Minibinder variants against the methyltransferase RsmD

The target is 16S rRNA (guanine(966)-N(2))-methyltransferase RsmD from Alcaligenaceae.

Target sequence: MGRTVRIIGGQYKKSTLPVLEIDGFRPTPDRVRETLYNWIDHFWYGVYEDKSVLDLFAGTGALGFEAASRGARYVLLSDQNPKVIEELRKSRDKLKADAVRINSLGVPKILERMDASRFDLVLLDPPFNSDLLETTKPYLEQILLPQGLVYIESNKPQTLNESFELLRESKAGQVYFYLFKFKRDNI

Starting binder sequence: GLTEAEKKEGKALVRAELAAVDRLLFFFQRLKDRSGGKDRERYRDIIRKLFAIEDKLQNIWHLVDQ

Here is the predicted structure of the unmutated complex.
């Protein structure tokens, strides 16, 4: 049996997701994911039923499956690695995770096809030292709903432009992680 | 192999089928959300079958793109 990570809360609590042995892959530590979802619970008052979530660099799916476990209406998982996509599909089937959609396009192609604001939360945990985070940032305003949240995990300090408000930041070892809010008002 | 024009046309056709699957998924998710008991389980089964179709269409898209 290879390594696994577990779902922390919600309807799939304690279920495990396999960790693939892929060069450069690192799963988000349990404590970081717990901190993230404590932050999200604060801003969403623990209510997920009307929320749409994008996990753009899904890997094990731990970030996105956690949102689905907590009741998110719609969770889109994406990754460019075909082996990751195959494993995500298996995990969705095992969990019977009806809210989870999986898209096998990578950045930037998946973002180029998103032509409407759709997401209450965008999770960005790309491979460290890639240009994928910077490639993604210009798309955030067009895919987020007003007051939508953005999570960024990186090995370097990160900022977003003036359309975003920093809500939370922290550091665990060499990893920086941030929660931002898109400041566009509801119309 | 496929010409670039044939790749473009094939990918557009697959994308149209994926859009139709997306509309079906949206429809049955709404039915599931307002259902209970055996009806809810039937809609969940339909949704899982649509996931399999979506997965296969995405795989076809990549084969066309090669």
């Amino acid at each position: 049996m290879g390594r696994t990570v577990r779902i922390i809360g919600g309807q799939y609590k304690k279920s495990t997701l396999p960790v693939l042995e892929i060069d450069g892959f690192r799963p988000t530590p349990d404590r970081v994911r717990e901190t993230l979802y404590n932050w999200i619970d604060h801003f969403w008052y623990g209510v997920y039923e009307d929320k749409s979530v994008l996990d753009l660099f899904a890997g094990t799916g731990a970030l996105g499956f956690e949102a689905a476990s907590r009741g998110a209406r719609y969770v889109l998982l994406s990754d460019q690695n075909p082996k990751v996509i195959e494993e995500l599909r298996k995990s969705r089937d095992k969990l019977k995770a009806d809210a989870v959609r999986i898209n096998s396009l990578g950045v930037p192609k998946i973002l180029e096809r998103m032509d409407a604001s759709r997401f209450d939360l965008v999770l960005l945990d790309p491979p460290f030292n890639s240009d994928l985070l910077e490639t993604t940032k210009p798309y955030l305003e067009q895919i987020l709903l007003p007051q939508g949240l953005v999570y960024i995990e990186s090995n370097k300090p990160q900022t977003l432009n003036e359309s975003f408000e920093l809500l939370r930041e922290s550091k665990a070892g060499q990893v920086y992680f941030y929660l931002f809010k898109f400041k566009r008002d509801n119309i | 192999g496929l010409t670039e024009a044939e790749k473009k046309e094939g990918k557009a056709l697959v994308r149209a089928e994926l859009a139709a699957v997306d509309r079906l998924l949206f429809f049955f998710q709404r039915l599931k959300d307002r259902s209970g008991g055996k009806d809810r389980e039937r809609y969940r089964d339909i949704i899982r079958k649509l996931f399999a179709i979506e997965d296969k269409l995405q795989n076809i898209w990549h084969l066309v793109d090669q």

None of these binders has been made or assayed; all structures and binding effects are computed predictions.

1. What do F51Y and E54F, both in the binder's second helix, do together? Result: Predicted binding is far weaker than for the starting design, which remains the reference, the best design so far. There, Phe51 rests against the target's Arg92, Asp98 and Arg101, and Glu54 forms a salt bridge with Arg101. The variant cannot be placed reliably on the target. Losing that charge pair is a plausible cause, but its effect cannot be separated from that of the added hydroxyl at position 51.

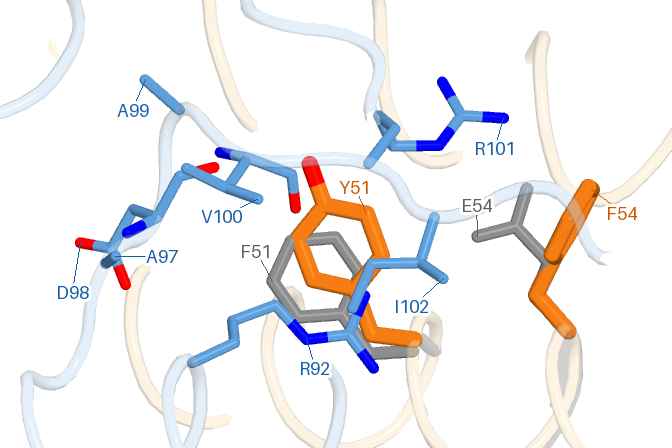
F51Y and E54F laid onto the reference pose near target Arg92, Asp98 and Arg101, with old side chains in gray, new ones in orange and target residues in blue. The close-ups each come from a single predicted structure, whose polar contacts are dashed; the text follows the consensus of the predictions, so the two can differ.

2. How does Q58M, farther along the second helix, affect the design? Result: It is predicted to diminish binding sharply. The binder's Gln58 hydrogen-bonds to target Arg89 and Ser104 and to the backbone of Ile102 and Ser104. Methionine has a similar length but lacks the amide that makes these bonds, which may be why no dependable binding arrangement emerges.

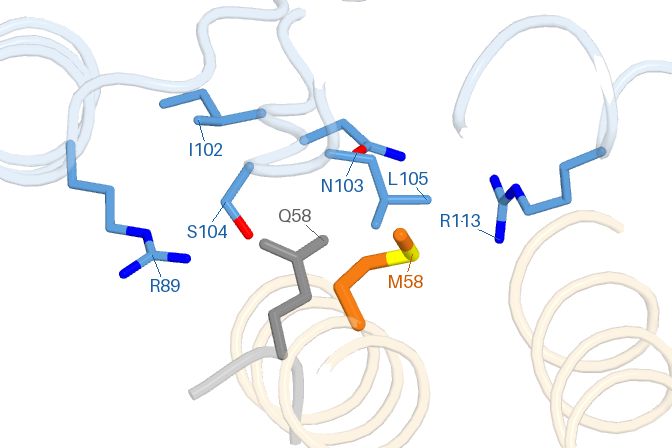
Q58M beside target Arg89, Ile102 and Ser104.

3. What happens with F51L? Result: Predicted binding is much stronger, and this variant becomes the reference. Leu51 keeps the contact with target Arg92 but gives up those phenylalanine made with Asp98 and Arg101. Elsewhere, binder Gln58 loses its hydrogen bonds to target Ser104, and binder Asp55 comes near the like-charged target Asp93. These contacts do not explain the gain, though a smaller nonpolar side chain may fit here more easily than a ring.

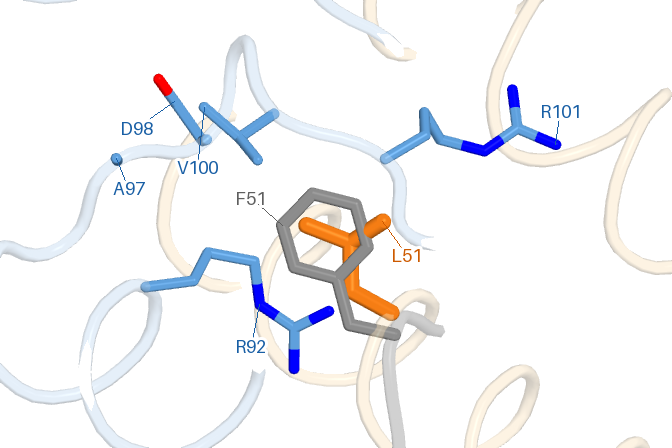
F51L with target Arg92, Asp98 and Arg101.

4. Does L25I, in the first helix, make a difference? Result: Predicted binding is about the same, and the reference keeps Leu25. Both side chains lie against target Arg101, suggesting that this contact accepts either branching pattern.

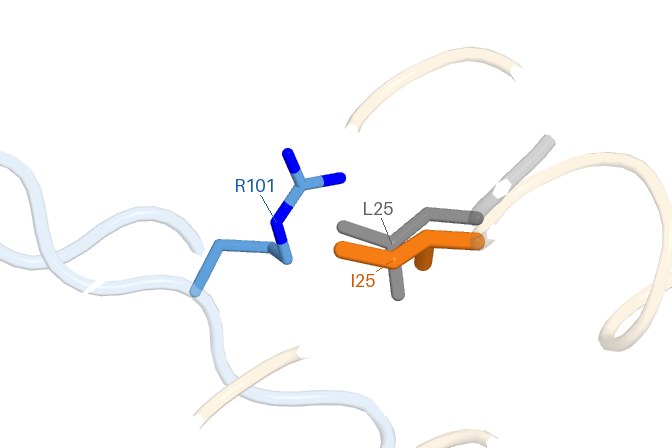
L25I next to target Arg101.

5. What is the effect of Q29N, one helical turn away? Result: The mutation leaves predicted binding essentially unchanged and is not kept. In the reference, Gln29 only grazes target Asp98, and the shorter asparagine makes no lasting contact. There seems to be little to lose here.

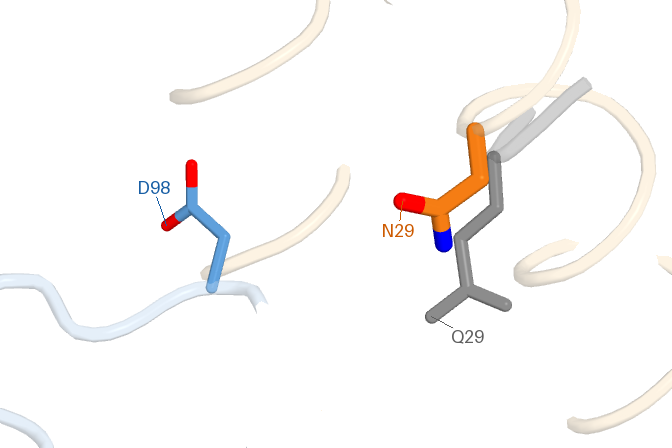
Q29N near target Asp98.

6. How does the binder fare with D55W in its second helix? Result: Predicted binding is far weaker. The binder's Asp55 sits against target Arg89 and forms salt bridges with Arg89 and Arg92, whereas the variant has no well-defined placement. Tryptophan removes the negative charge that suits these arginines and adds a bulky ring, and either could be responsible.

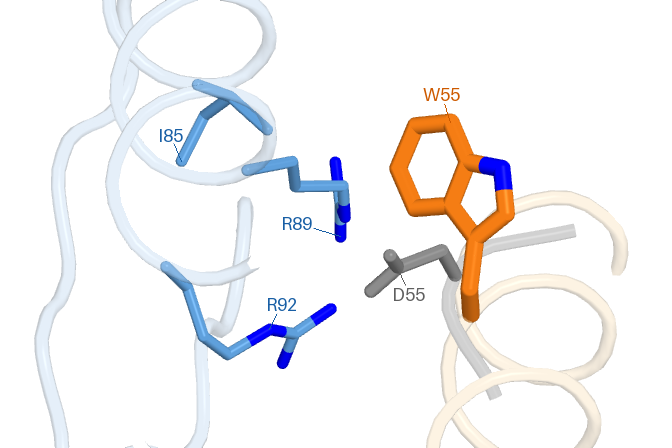
D55W with target Ile85, Arg89 and Arg92.

7. What follows from R48K, also in the second helix? Result: The mutation is predicted to diminish binding greatly. Arg48 leans against target Lys96, while Lys48 holds no steady contact. Binder Arg44 also loses its hydrogen bond to the Lys96 backbone and its packing against target Asp98, although binder Asp65 gains a salt bridge with target Lys109. Since the charge is preserved, position 48 probably matters through how it packs and supports its neighbor.

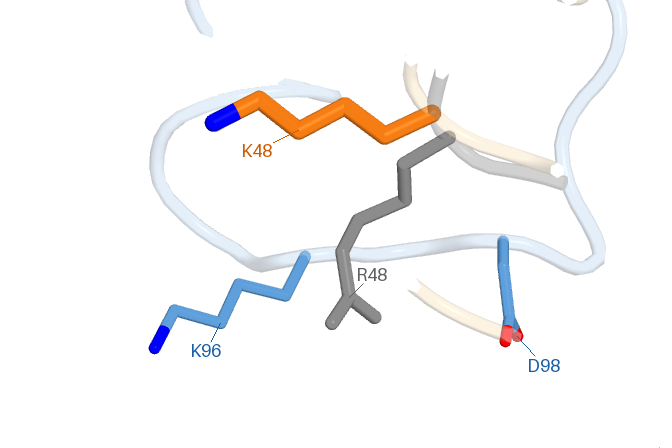
R48K beside target Lys96 and Asp98.

8. What if D33Q in the first helix is combined with L51D in the second? Result: Predicted binding is much weaker. In the reference, Asp33 forms a salt bridge with target Arg73 and Leu51 touches target Arg92; how the variant would sit is uncertain. Glutamine removes a charge, and aspartate puts a short charged group in place of a nonpolar one, so either mutation could contribute.

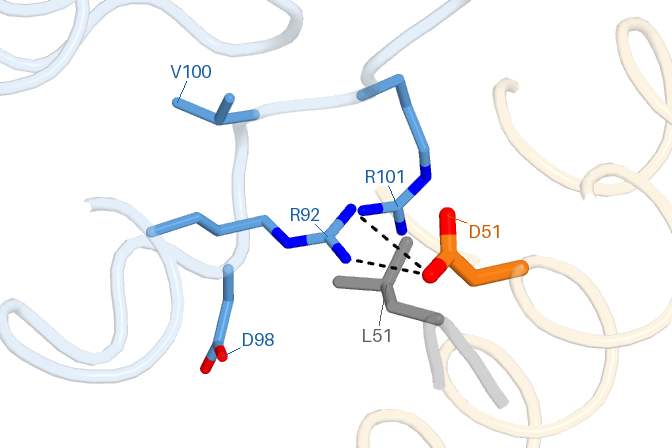
L51D with target Arg92, Asp98 and Arg101.

9. How does D55I compare with the reference? Result: It is predicted to diminish binding severely, and the complex has no reliable geometry. Isoleucine is much smaller than tryptophan but equally unable to form salt bridges with target Arg89 and Arg92. That points to the missing carboxylate, more than bulk alone, as the likely problem in both variants.

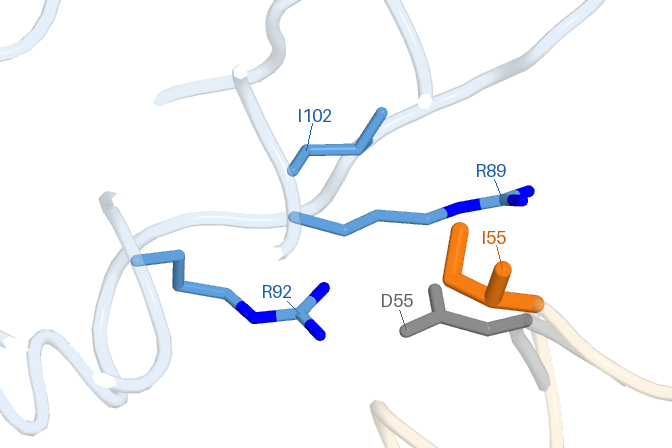
D55I laid onto the reference pose near target Arg89, Arg92 and Ile102.

10. What comes of pairing L51E with N59A in the second helix? Result: Predicted binding is far weaker. Where Leu51 touched target Arg92, Glu51 forms salt bridges with Arg92 and Arg101, while Ala59 loses the hydrogen bond asparagine made to target Arg89. The binder also shifts: among other changes, its Asp22 trades target Arg101 for Arg113, and its Arg44 lets go of the target's Lys96 backbone. New salt bridges thus do not guarantee a better prediction, though neither mutation can be blamed alone.

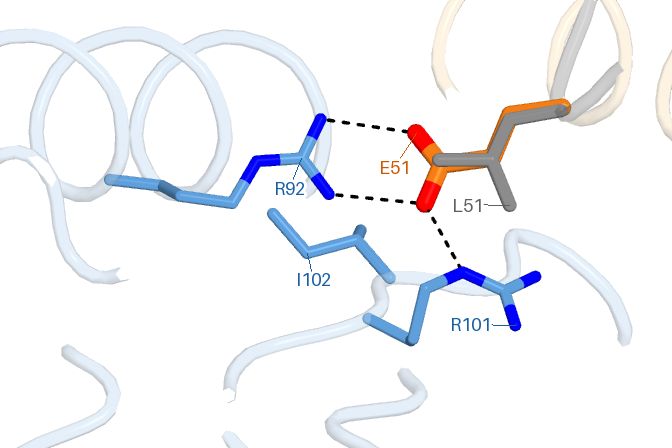
L51E near target Arg92, Arg101 and Ile102, with the reference binder laid onto the variant's pose.

11. What do D55E and D65A do in combination? Result: Together they are predicted to diminish binding greatly, leaving no trustworthy placement. In the reference, Asp65, near the end of the second helix, only brushes target Lys109, while Asp55 pairs with target Arg89 and Arg92. Glutamate keeps the charge but carries it one carbon farther out, which may spoil that pairing. A cost from D65A cannot be excluded.

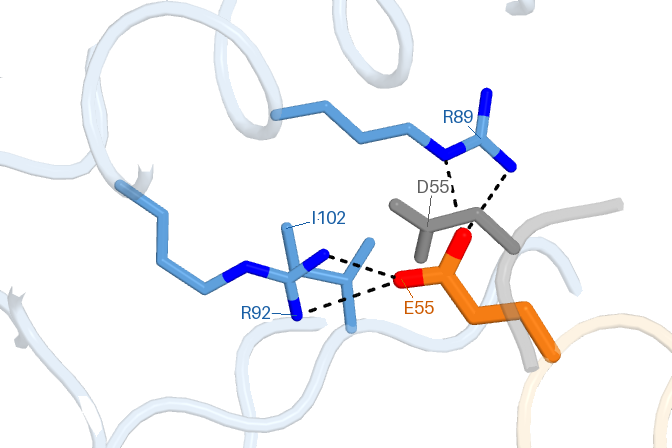
D55E with target Arg89, Arg92 and Ile102.

12. What does R15D, in the first helix, change? Result: It is predicted to boost binding and joins F51L in the new reference. The binder's Arg15 lay close to target Arg113, putting positive charges side by side. Asp15 forms a salt bridge with that same arginine, so the gain probably comes from turning repulsion into attraction.

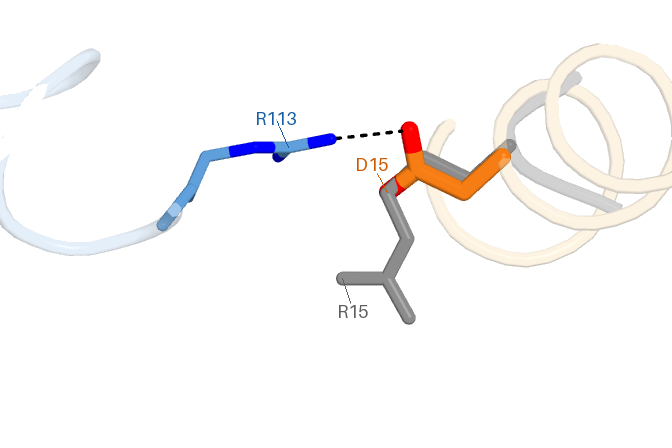
R15D beside target Arg113.

13. Does A52K, in the second helix, alter the prediction? Result: Predicted binding stays about level, so the mutation is not carried forward. Ala52 has no persistent contact with the target, and lysine only just reaches target Asp93. The charges are complementary, but the contact appears too marginal to matter.

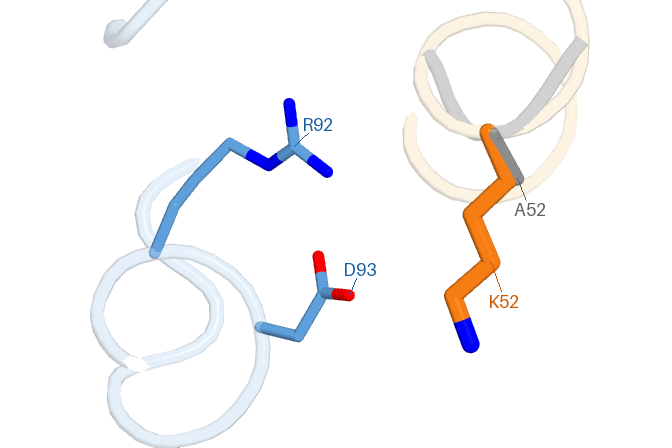
A52K near target Arg92 and Asp93.

14. How does R48K behave now that the reference carries Asp15? Result: Predicted binding is weaker. Lysine again loses the contact arginine makes with target Lys96, and although binder Asp55 no longer sits near the like-charged target Asp93, that does not appear to compensate. In both backgrounds, positive charge alone seems insufficient at position 48.

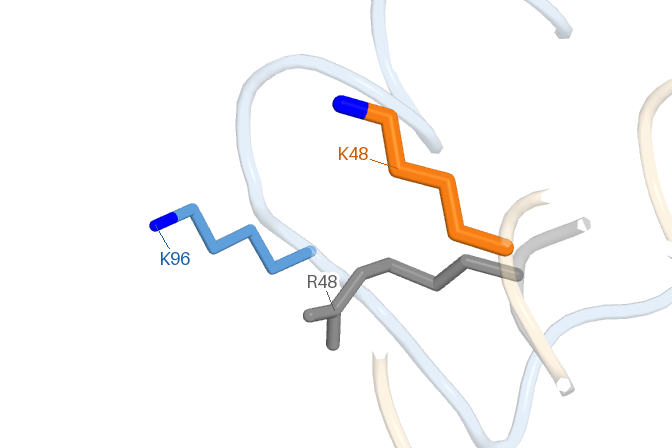
R48K next to target Lys96.

15. What happens when R48M and A52R are made together? Result: Predicted binding is stronger, and both mutations enter the reference. Arg48 touched only target Lys96, whereas Met48 nestles against Arg92, Lys96 and Asp98. Arg52 forms a salt bridge with target Asp93, which alanine did not reach. Binder Lys32 and Ile47 also settle against target Asp98, and binder Asp55 is no longer close to Asp93. Flexible, uncharged methionine may suit the hydrocarbon parts of these charged side chains, and arginine may reach Asp93 better than lysine does, but no variant isolates either mutation.

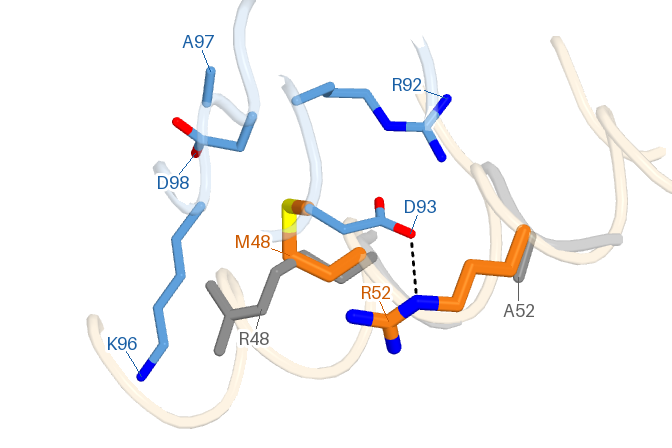
R48M and A52R with target Arg92, Asp93, Lys96 and Asp98.

16. What is the effect of W61Y, late in the second helix? Result: There is no clear change in predicted binding, and the reference retains Trp61. Tryptophan lies against target Leu105; tyrosine instead hydrogen-bonds to target Arg113, and binder Gln58 regains a hydrogen bond to target Ser104. The polar gains may roughly balance the lost nonpolar contact.

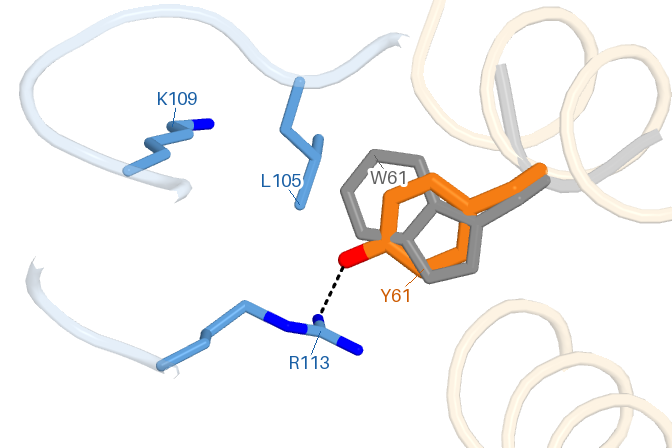
W61Y with target Leu105, Lys109 and Arg113.

17. How does the design respond to R44V and D55H, both in the second helix? Result: The pair is predicted to diminish binding sharply and is not kept. In the reference, Arg44 packs against target Asp98 and forms a salt bridge with it, while Asp55 pairs with target Arg89 and Arg92. Neither valine nor histidine supplies the matching charge, which may explain why the variant cannot be positioned with confidence. The share of each mutation is unknown.

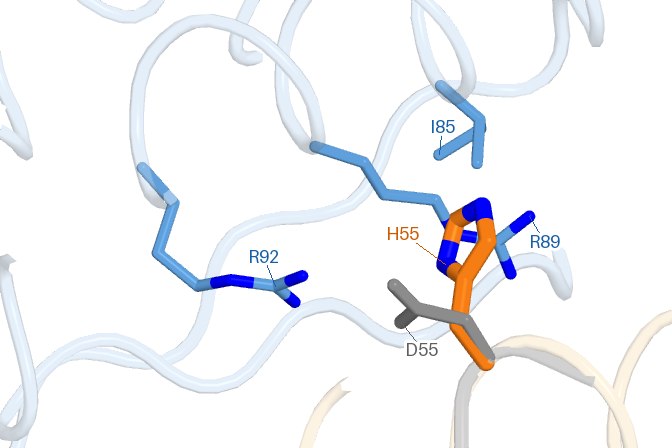
D55H laid onto the reference pose near target Ile85, Arg89 and Arg92.

The best design overall is variant 15, which carries R15D, R48M, F51L and A52R. Its predicted binding is far stronger than that of the starting design, and its interface is modelled with confidence.

Final binder sequence: GLTEAEKKEGKALVDAELAAVDRLLFFFQRLKDRSGGKDRERYRDIIMKLLRIEDKLQNIWHLVDQ

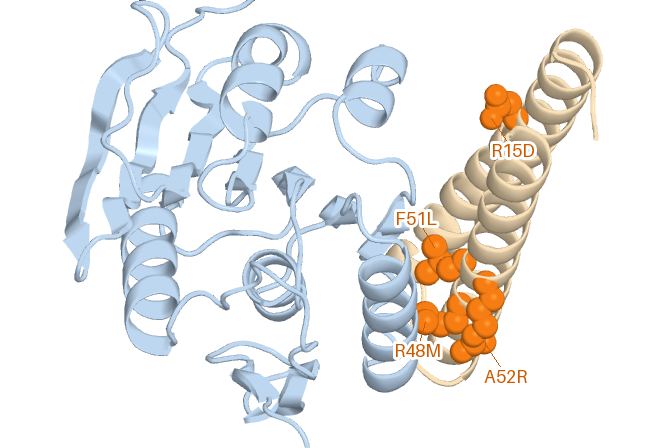
The whole final complex, with the target in pale blue, the binder in pale orange and the side chains that differ from the start as orange spheres.

What does this target want from a binder? The predictions favor two helices whose charges complement an arginine-rich surface. On the binder, Asp15 meets target Arg113, Asp22 and Glu54 meet Arg101, Asp33 meets Arg73, Asp55 meets Arg89 and Arg92, and Asp65 meets Lys109. The target's acidic residues take basic partners: binder Lys32 and Arg44 for Asp98, and Arg52 for Asp93. Single mutations support the acids at positions 15 and 55 most directly; the case for the other pairs rests on combined mutations or modelled contacts alone.

Among these charges, the predictions favor nonpolar, nonaromatic side chains against target Arg92: leucine at binder position 51 and, together with Arg52, methionine at 48. They also favor glutamine at 58, which joins binder Asn59 and His62 in hydrogen bonding to the patch formed by target Arg89, Ile102 and Ser104. Binder positions 25, 29 and 61 tolerate the conservative swaps tried.

The predictions argue against arginine at 15, lysine at 48, phenylalanine at 51, methionine at 58 and replacing Asp55. Tyrosine or an acid at 51, and even glutamate at 55, also warrant caution, although each appears only alongside another mutation.